Mutating an antibody against an LprI family lysozyme inhibitor

The target is a lysozyme inhibitor of the LprI family from Photobacterium, possibly just one domain of the protein. The site is a largely helical surface, bordered by loops, that mixes nonpolar and charged side chains. Nothing here is measured: the structures are predictions, and every statement about binding is inferred from them.

Target sequence: MTSTDHLTQTEMNQMASDSYNRSLSKMNEIYSQLMNKLDNDQTEAYGSAQSKWIEYIEAHARSVANMYKGGSIYPLIYYSELETLVFERTARLQSELDELENIGLP

Starting antibody Fv, heavy and light chains: VH: QVQLVQSGAEVKKPGSSVKVSCKASGGSFSIPAVSWVRQAPGQGLEWMGGILPIYDFANYAQKFQGRVTITADESTSTAYMELSSLRSEDTAVYYCARDDLSRSSFFPSGFQNFDIWGQGTTVTVSS VL: QSALTQPASVSASPGQSITISCTGTSSDVFRAYPVSWYQQHPGKAPKLLIFDDDERPSGVSHRFSGSKSGNTASLTISGLQAEDEADYYCASIVGSRRSVFGTGTKVTVL

This is the structural model for those sequences.
Amino acid sequence: MTSTDHLTQTEMNQMASDSYNRSLSKMNEIYSQLMNKLDNDQTEAYGSAQSKWIEYIEAHARSVANMYKGGSIYPLIYYSELETLVFERTARLQSELDELENIGLP
Amino acid sequence: QVQLVQSGAEVKKPGSSVKVSCKASGGSFSIPAVSWVRQAPGQGLEWMGGILPIYDFANYAQKFQGRVTITADESTSTAYMELSSLRSEDTAVYYCARDDLSRSSFFPSGFQNFDIWGQGTTVTVSS
Amino acid sequence: QSALTQPASVSASPGQSITISCTGTSSDVFRAYPVSWYQQHPGKAPKLLIFDDDERPSGVSHRFSGSKSGNTASLTISGLQAEDEADYYCASIVGSRRSVFGTGTKVTVL
Repeated sequence: MTSTDHLTQTEMNQMASDSYNRSLSKMNEIYSQLMNKLDNDQTEAYGSAQSKWIEYIEAHARSVANMYKGGSIYPLIYYSELETLVFERTARLQSELDELENIGLP
Repeated sequence: QVQLVQSGAEVKKPGSSVKVSCKASGGSFSIPAVSWVRQAPGQGLEWMGGILPIYDFANYAQKFQGRVTITADESTSTAYMELSSLRSEDTAVYYCARDDLSRSSFFPSGFQNFDIWGQGTTVTVSS
Repeated sequence: QSALTQPASVSASPGQSITISCTGTSSDVFRAYPVSWYQQHPGKAPKLLIFDDDERPSGVSHRFSGSKSGNTASLTISGLQAEDEADYYCASIVGSRRSVFGTGTKVTVL
């Protein structure tokens, strides 16, 4: 990363993309832990939900960013909306994982 | 090394506007992200809004939407905050603050880790 | 109104430890977002103490530590000293591009 004193728009857009990818990796870690606690039927249901959720956030982030279509800020807005939704999803998945661990059912 | 120097104290009448400046010196020419934060006498800190100067992109707290305008002039390394339709409850110290964008695990808000603050500008609104 | 609630005041004697809480008010989103902490002495601008929940900028004493669990972030000041008497604020993000400060806590050293 270059000095923040000299950031270009391209570098800031790249930082936004990189930050989104890091948040996605954190979500996938929690998701994997949750999947390890599930039986086959639960795994299939969660997998379907997660796949459809990913499609949803890409569509939603595009709808928000399209207000800035053609502008240099478009990628920043797009990735920041994605990252916000990933942070919220990660918190939800963590809550569900905590519940499974606290119930302790065989 | 980087310092934020703000314009001097202001006394204003209700209904008027005030524009406070915040100049970066002693370091880099550009300011990656600048926020404005106010503090009424005896009260807490209140984020008003911020700007990403290289995009000329500002966000405002909902409370100030429509009354505040935040701008920046990269050629002079100066950010500005203008607050209109002043009321007595706008009497406060107004700070500018920088986020250098390199510290947060949640990018790209740019308005979280205020590592350098201006000295503050007192604005008094009285009739 | 602030989305982040802090106790109005906390007091302790020199050498003791104190903990200041910062609690989100409305959603699981607070759990996900990083929290920063600021110290403000009377008549002075705030100073960044903690960022990313628990990281200290260089030059900040190890007596200050941050943590977050669930919907609550905490600032702990160990080995309390007279100069720690100040106001303390947490801050975080609402949505992707806006910031908010907590209600503030006055620390008194007895």

Residues are numbered sequentially along each chain, not by an antibody scheme. Each candidate is made from the incumbent, the best design so far, and compared with it.

1. What happens with heavy-chain F106N + light-chain R31T? The predicted effect is strongly negative, and the starting design stays. Heavy-chain F106, in CDR-H3, rests against target E83, T84 and F87, while light-chain R31, in CDR-L1, only grazes target A91 and S95. The candidate cannot be placed reliably on the target. Trading a broad ring for a small amide may be costly, but the mutations are not separated.

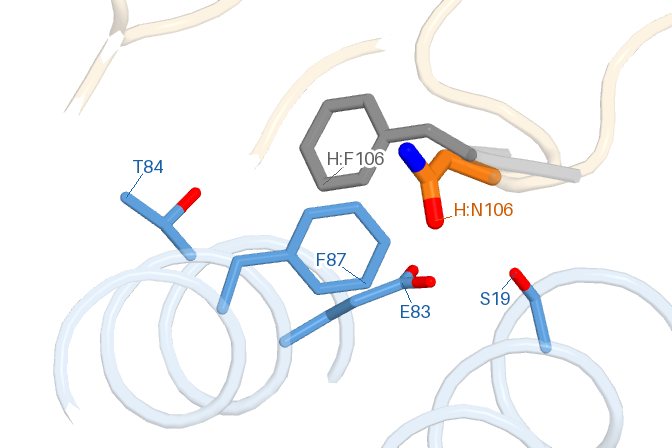
Heavy-chain F106N, laid onto the earlier pose near target E83, T84 and F87, with the old side chain gray, the new one orange and target residues blue. Here and below, any dashes link polar atoms that lie close in one sampled model; the text follows the consensus of the predictions, so the two can differ.

2. How does heavy-chain F106T + light-chain V29I fare? It is far inferior by the score and is dropped. Again no dependable pose emerges. Threonine probably cannot cover the surface that the phenylalanine does, though enlarging light-chain V29, which lies against target E88, may contribute.

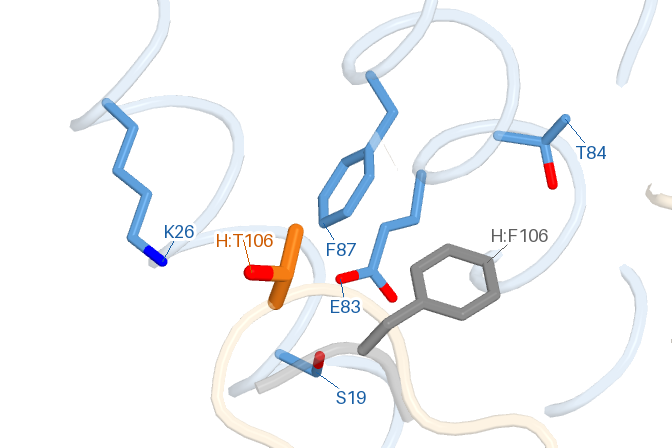
Heavy-chain F106T, laid onto the earlier pose near target E83, T84 and F87.

3. What comes of heavy-chain R103L + S105T, both in CDR-H3? The pair is predicted to be beneficial and becomes the incumbent. Position 103 has no lasting target contact as either residue. S105 only brushes the target, whereas the backbone of T105 hydrogen-bonds to target R22. Heavy-chain F106 gains target R22 and S23, while heavy-chain F107 leaves target M15 and A16. The loop seems to settle differently, and neither mutation can be credited alone.

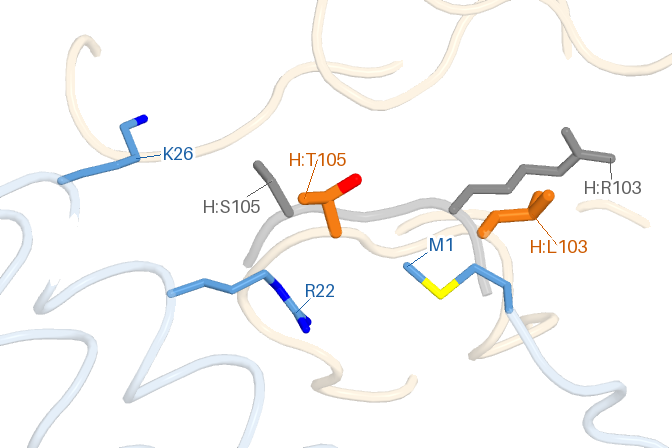
Heavy-chain S105T and R103L, with target M1, R22 and K26.

4. What does light-chain V29Y do? It is computed to be highly unfavorable and is not kept. In the incumbent this CDR-L1 valine has no consistent contact with the target, and with tyrosine the pose becomes uncertain. The contacts do not explain the result.

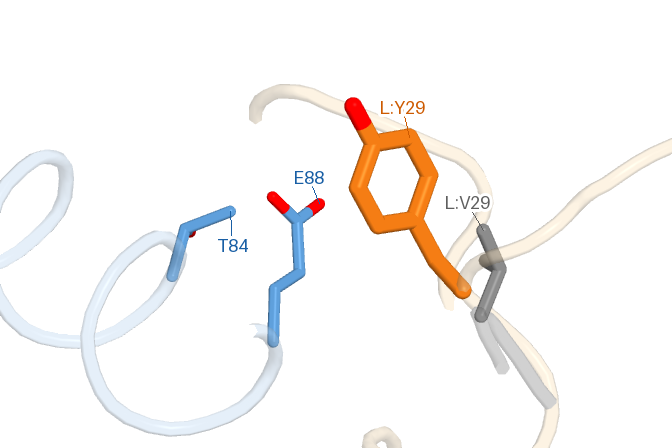
Light-chain V29Y, laid onto the earlier pose near target T84 and E88.

5. What about heavy-chain Y55L + light-chain Y33F? This candidate is less likely to bind, by the model, and is set aside. Heavy-chain Y55, in CDR-H2, lies against target Q9, M12, S72, I73 and L76, and hydrogen-bonds to target N13 and the Q9 backbone. Leucine keeps Q9, M12 and I73 but cannot form those bonds. Light-chain F33 sits against target T84 and F87, engaging more closely than its predecessor, yet this apparently does not compensate.

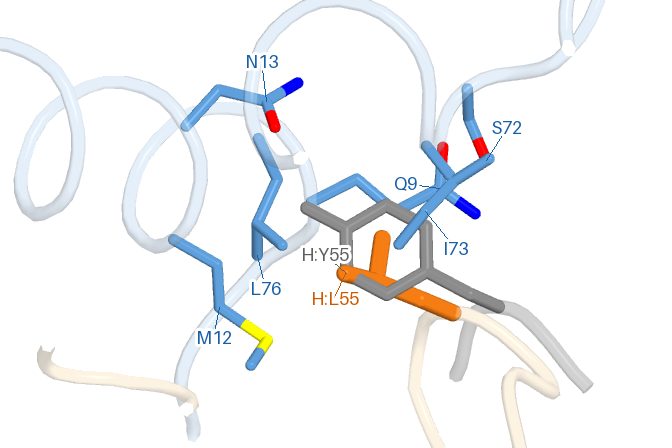
Heavy-chain Y55L among target Q9, M12, N13, S72, I73 and L76.

6. Where does heavy-chain P108S + light-chain R97L lead? It is superior by the score, and both mutations are carried forward. Heavy-chain P108 lies against target M15 and S19; serine instead hydrogen-bonds to target E83 through both backbone and side chain. Proline has neither a backbone NH nor a hydroxyl to offer a carboxylate, which may explain the gain. Heavy-chain F107 also recovers target M15 and A16. Light-chain L97, in CDR-L3, gives up the arginine's hydrogen bond to target S80, and its own share in the result is unknown.

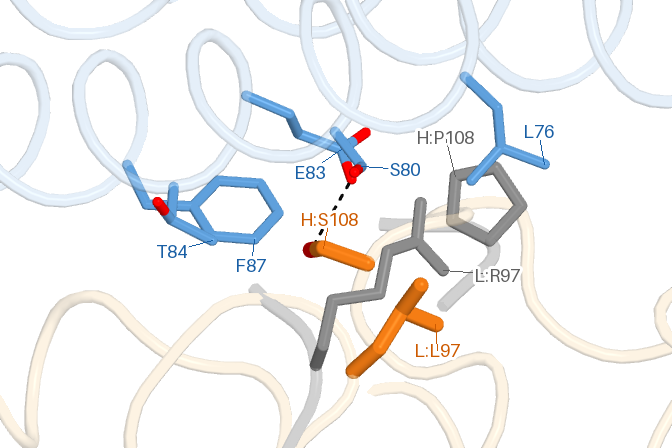
Heavy-chain P108S and light-chain R97L near target L76, S80 and E83, with the old binder laid onto the new pose.

7. What is the effect of light-chain I93Y? It is predicted to be severely deleterious, so the incumbent stands. This CDR-L3 isoleucine skims target T84 and F87, and tyrosine skims only T84. Elsewhere, heavy-chain L52 loses target M12 and L76, and heavy-chain T105 loses a backbone hydrogen bond to target S19. Some new contacts appear, but the larger ring seems to unsettle the fit of the heavy chain.

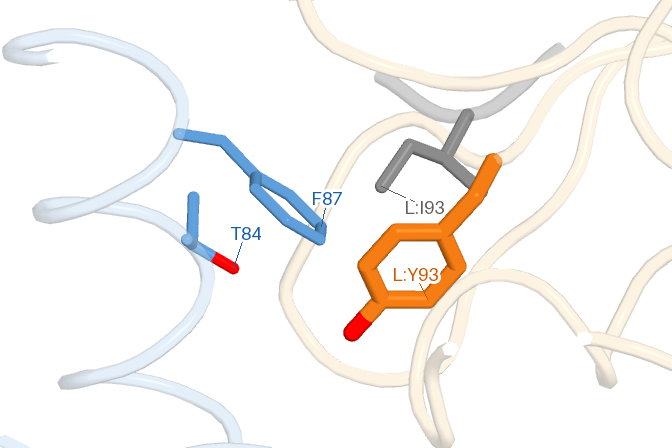
Light-chain I93Y beside target T84 and F87.

8. How do light-chain V29Y + I93Y behave together? The candidate is much less likely to bind, by the model, and is discarded. Y29 now reaches target E88, but Y93 still makes only glancing contact with target T84. The heavy chain again loses its L52 contact with target M12 and its T105 bond to target S19. This resembles I93Y alone, which could account for the loss.

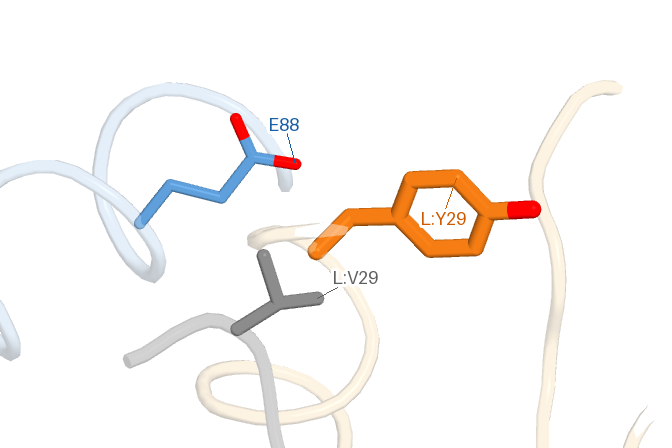
Light-chain V29Y beside target E88.

9. What follows from heavy-chain L52D? The predicted effect is sharply negative, and leucine stays. L52, in CDR-H2, nestles against target M12 and L76; with aspartate, no credible pose is found. The likely reason is that a carboxylate must shed water to enter this nonpolar patch and finds no partner there.

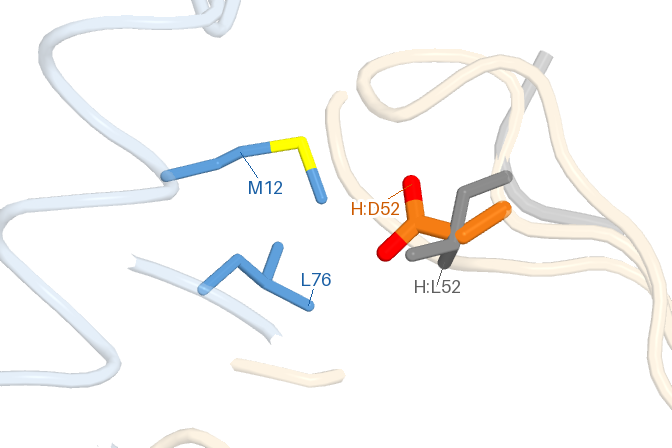
Heavy-chain L52D, laid onto the earlier pose at target M12 and L76.

10. How does heavy-chain D100G + S108R compare? It is computed to be very unfavorable and is rejected. The backbone hydrogen bond from position 100 to target T4 disappears. Although arginine could in principle pair with target E83, R108 abandons it, bonding to target T4 and resting on target M15. The pose shifts, and heavy-chain L52 loses its nonpolar patch. Either the long arginine or a loop loosened by glycine could be responsible.

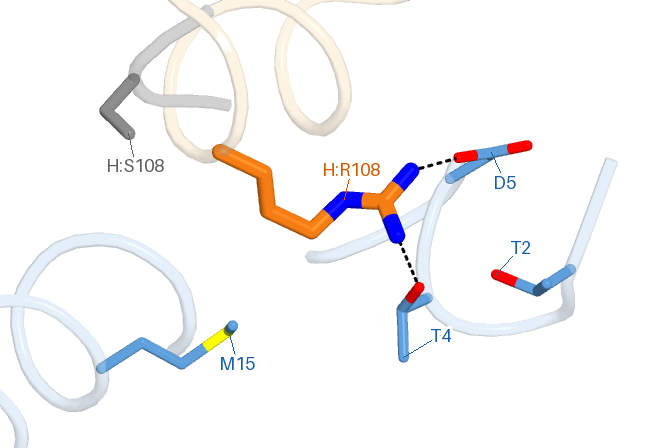
Heavy-chain S108R with target T2, T4, D5 and M15, the old binder laid onto the new pose.

11. What results from heavy-chain F106H + light-chain V29Y? The pair is predicted to be neutral, and the incumbent is retained. Histidine lies against target F87 as phenylalanine does, suggesting that another flat ring can serve here. Light-chain Y29 adds contact with target E88. Its heavy cost in candidate 4 is not evident, so its effect may depend on the surrounding sequence.

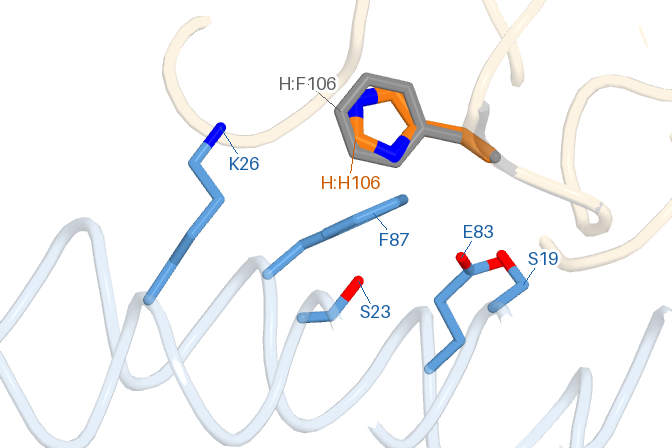
Heavy-chain F106H near target S19, S23, K26, E83 and F87.

12. What do heavy-chain S28N + S108T bring? The candidate is inferior by the score and goes no further. S28, in CDR-H1, touches target D5 and hydrogen-bonds to its backbone, whereas asparagine hardly reaches it. T108 keeps the backbone bond to target E83 and leans against that residue, but the side-chain bond is gone, perhaps because the added methyl turns the hydroxyl away. Either loss could matter.

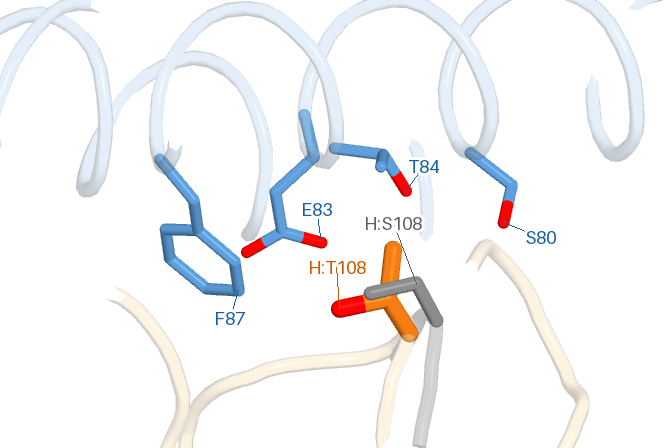
Heavy-chain S108T near target S80, E83, T84 and F87.

13. What happens under heavy-chain Y55N + light-chain I93Y? The combination is predicted to be strongly deleterious and is not adopted. No trustworthy pose remains. Asparagine can hydrogen-bond but is probably too short to span the tyrosine's surface from target Q9 to L76. Since I93Y is already very costly alone, the share of Y55N cannot be judged.

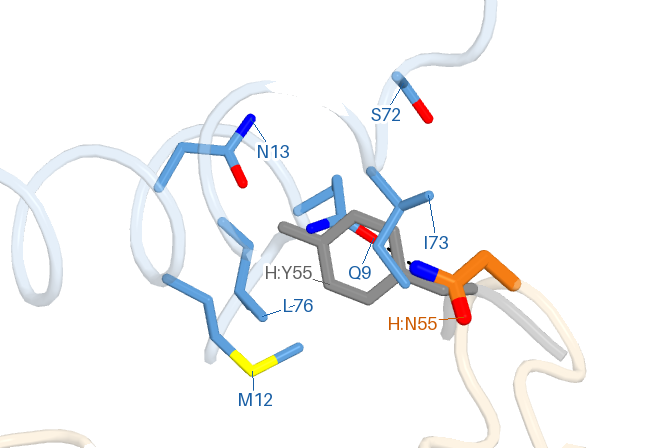
Heavy-chain Y55N with target Q9, M12, N13, S72, I73 and L76.

14. How does light-chain D28E + L97G turn out? By the model, it is far less likely to bind, leaving the incumbent in place. D28, in CDR-L1, just grazes target A91, while the longer glutamate forms a salt bridge with target R92. G97 loses the leucine's faint contact with target L76 and S80. Meanwhile heavy-chain L52 leaves target L76, and the bonds from heavy-chain T105 to target R22 and from the heavy-chain S108 hydroxyl to target E83 vanish. A peripheral salt bridge appears not to offset these central losses.

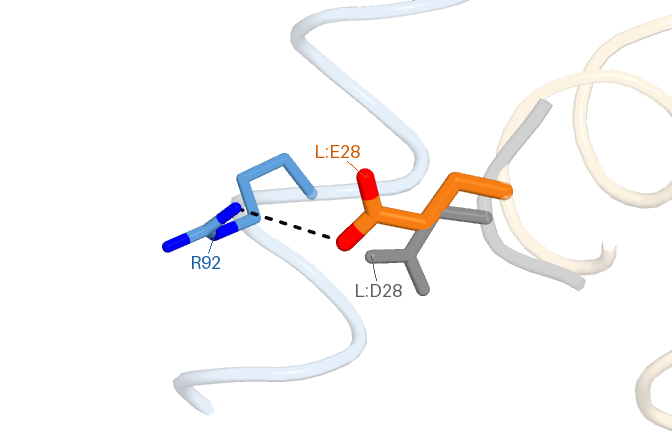
Light-chain D28E beside target R92.

15. What does heavy-chain F106W change? Its predicted effect is positive, and it becomes the incumbent. At this stage phenylalanine rests only on target F87, whereas tryptophan covers target R22, S23, K26, E83 and F87. The larger indole plausibly bridges the helices, lying against both the aromatic ring and the carbon stems of the charged residues. Its heavy-chain neighbors T105, F107 and S108 also gain packing. As the sole mutation, it earns the credit.

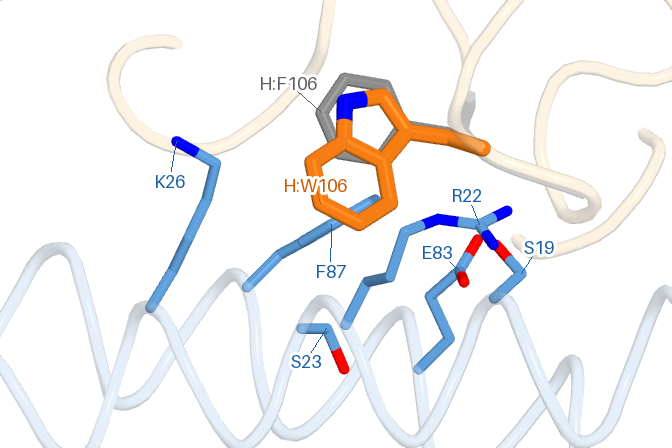
Heavy-chain F106W among target S19, R22, S23, K26, E83 and F87.

16. What is the outcome of light-chain V29Y + F30G? The score is essentially unchanged, so neither mutation is kept. Tyrosine lies against target E88, which valine only brushes, and position 30 stays clear of the target as either residue. The added contact brings no evident net gain.

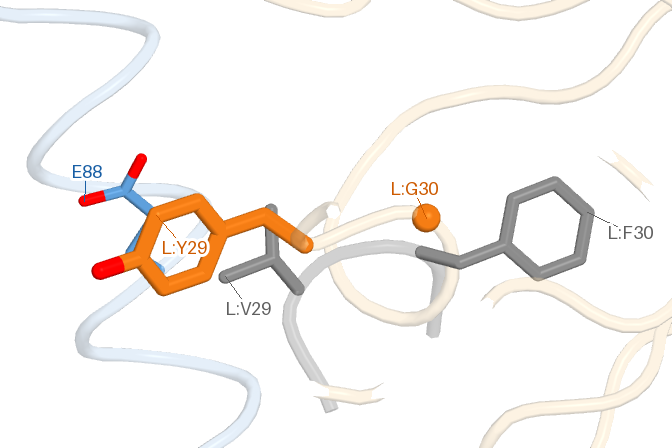
Light-chain V29Y and F30G, with target E88.

The best design overall is candidate 15, carrying heavy-chain R103L + S105T + F106W + P108S and light-chain R97L. It is far superior to the start by the score, and its interface is predicted with confidence.

Final sequence: VH: QVQLVQSGAEVKKPGSSVKVSCKASGGSFSIPAVSWVRQAPGQGLEWMGGILPIYDFANYAQKFQGRVTITADESTSTAYMELSSLRSEDTAVYYCARDDLSLSTWFSSGFQNFDIWGQGTTVTVSS VL: QSALTQPASVSASPGQSITISCTGTSSDVFRAYPVSWYQQHPGKAPKLLIFDDDERPSGVSHRFSGSKSGNTASLTISGLQAEDEADYYCASIVGSLRSVFGTGTKVTVL

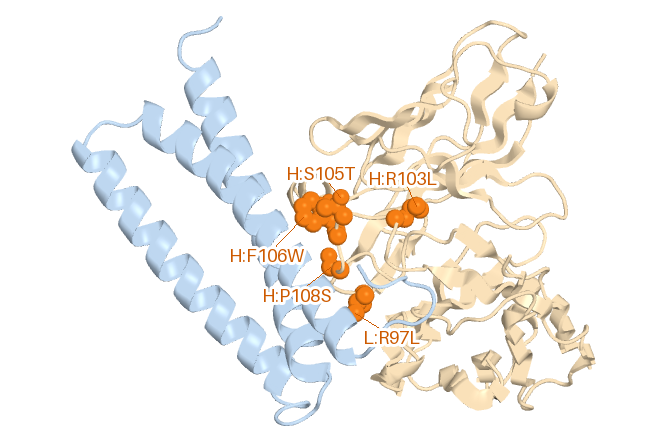
The whole final complex, with the target pale blue, the binder pale orange and the side chains that differ from the start as orange spheres.

The predictions favor an interface carried mainly by CDR-H2 and CDR-H3. The target's nonpolar patch around M12, I73 and L76 suits hydrophobic heavy-chain residues: L52, supported by I54, F57 and F107, which are never varied. Tyrosine at heavy-chain 55 combines that packing with hydrogen bonds to target Q9 and N13.

In CDR-H3, the predictions favor a large aromatic at heavy-chain 106, with tryptophan reaching from target R22 to F87. Though introduced only in paired mutations, a small hydrogen-bond donor at heavy-chain 108 appears to suit target E83, and threonine at heavy-chain 105 sets its backbone against target S19 and R22. Light-chain R31 through P34 line the edge, covering target F87 and forming a salt bridge with target D98.

The clearest things to avoid are a negative charge at heavy-chain 52 and a bulky ring at light-chain 93. Paired mutations also caution against small polar residues at heavy-chain 106, replacing heavy-chain Y55, and enlarging heavy-chain S108. New edge contacts at target E88 or R92 bring no predicted gain in these candidates, so the heavy-chain contacts deserve priority.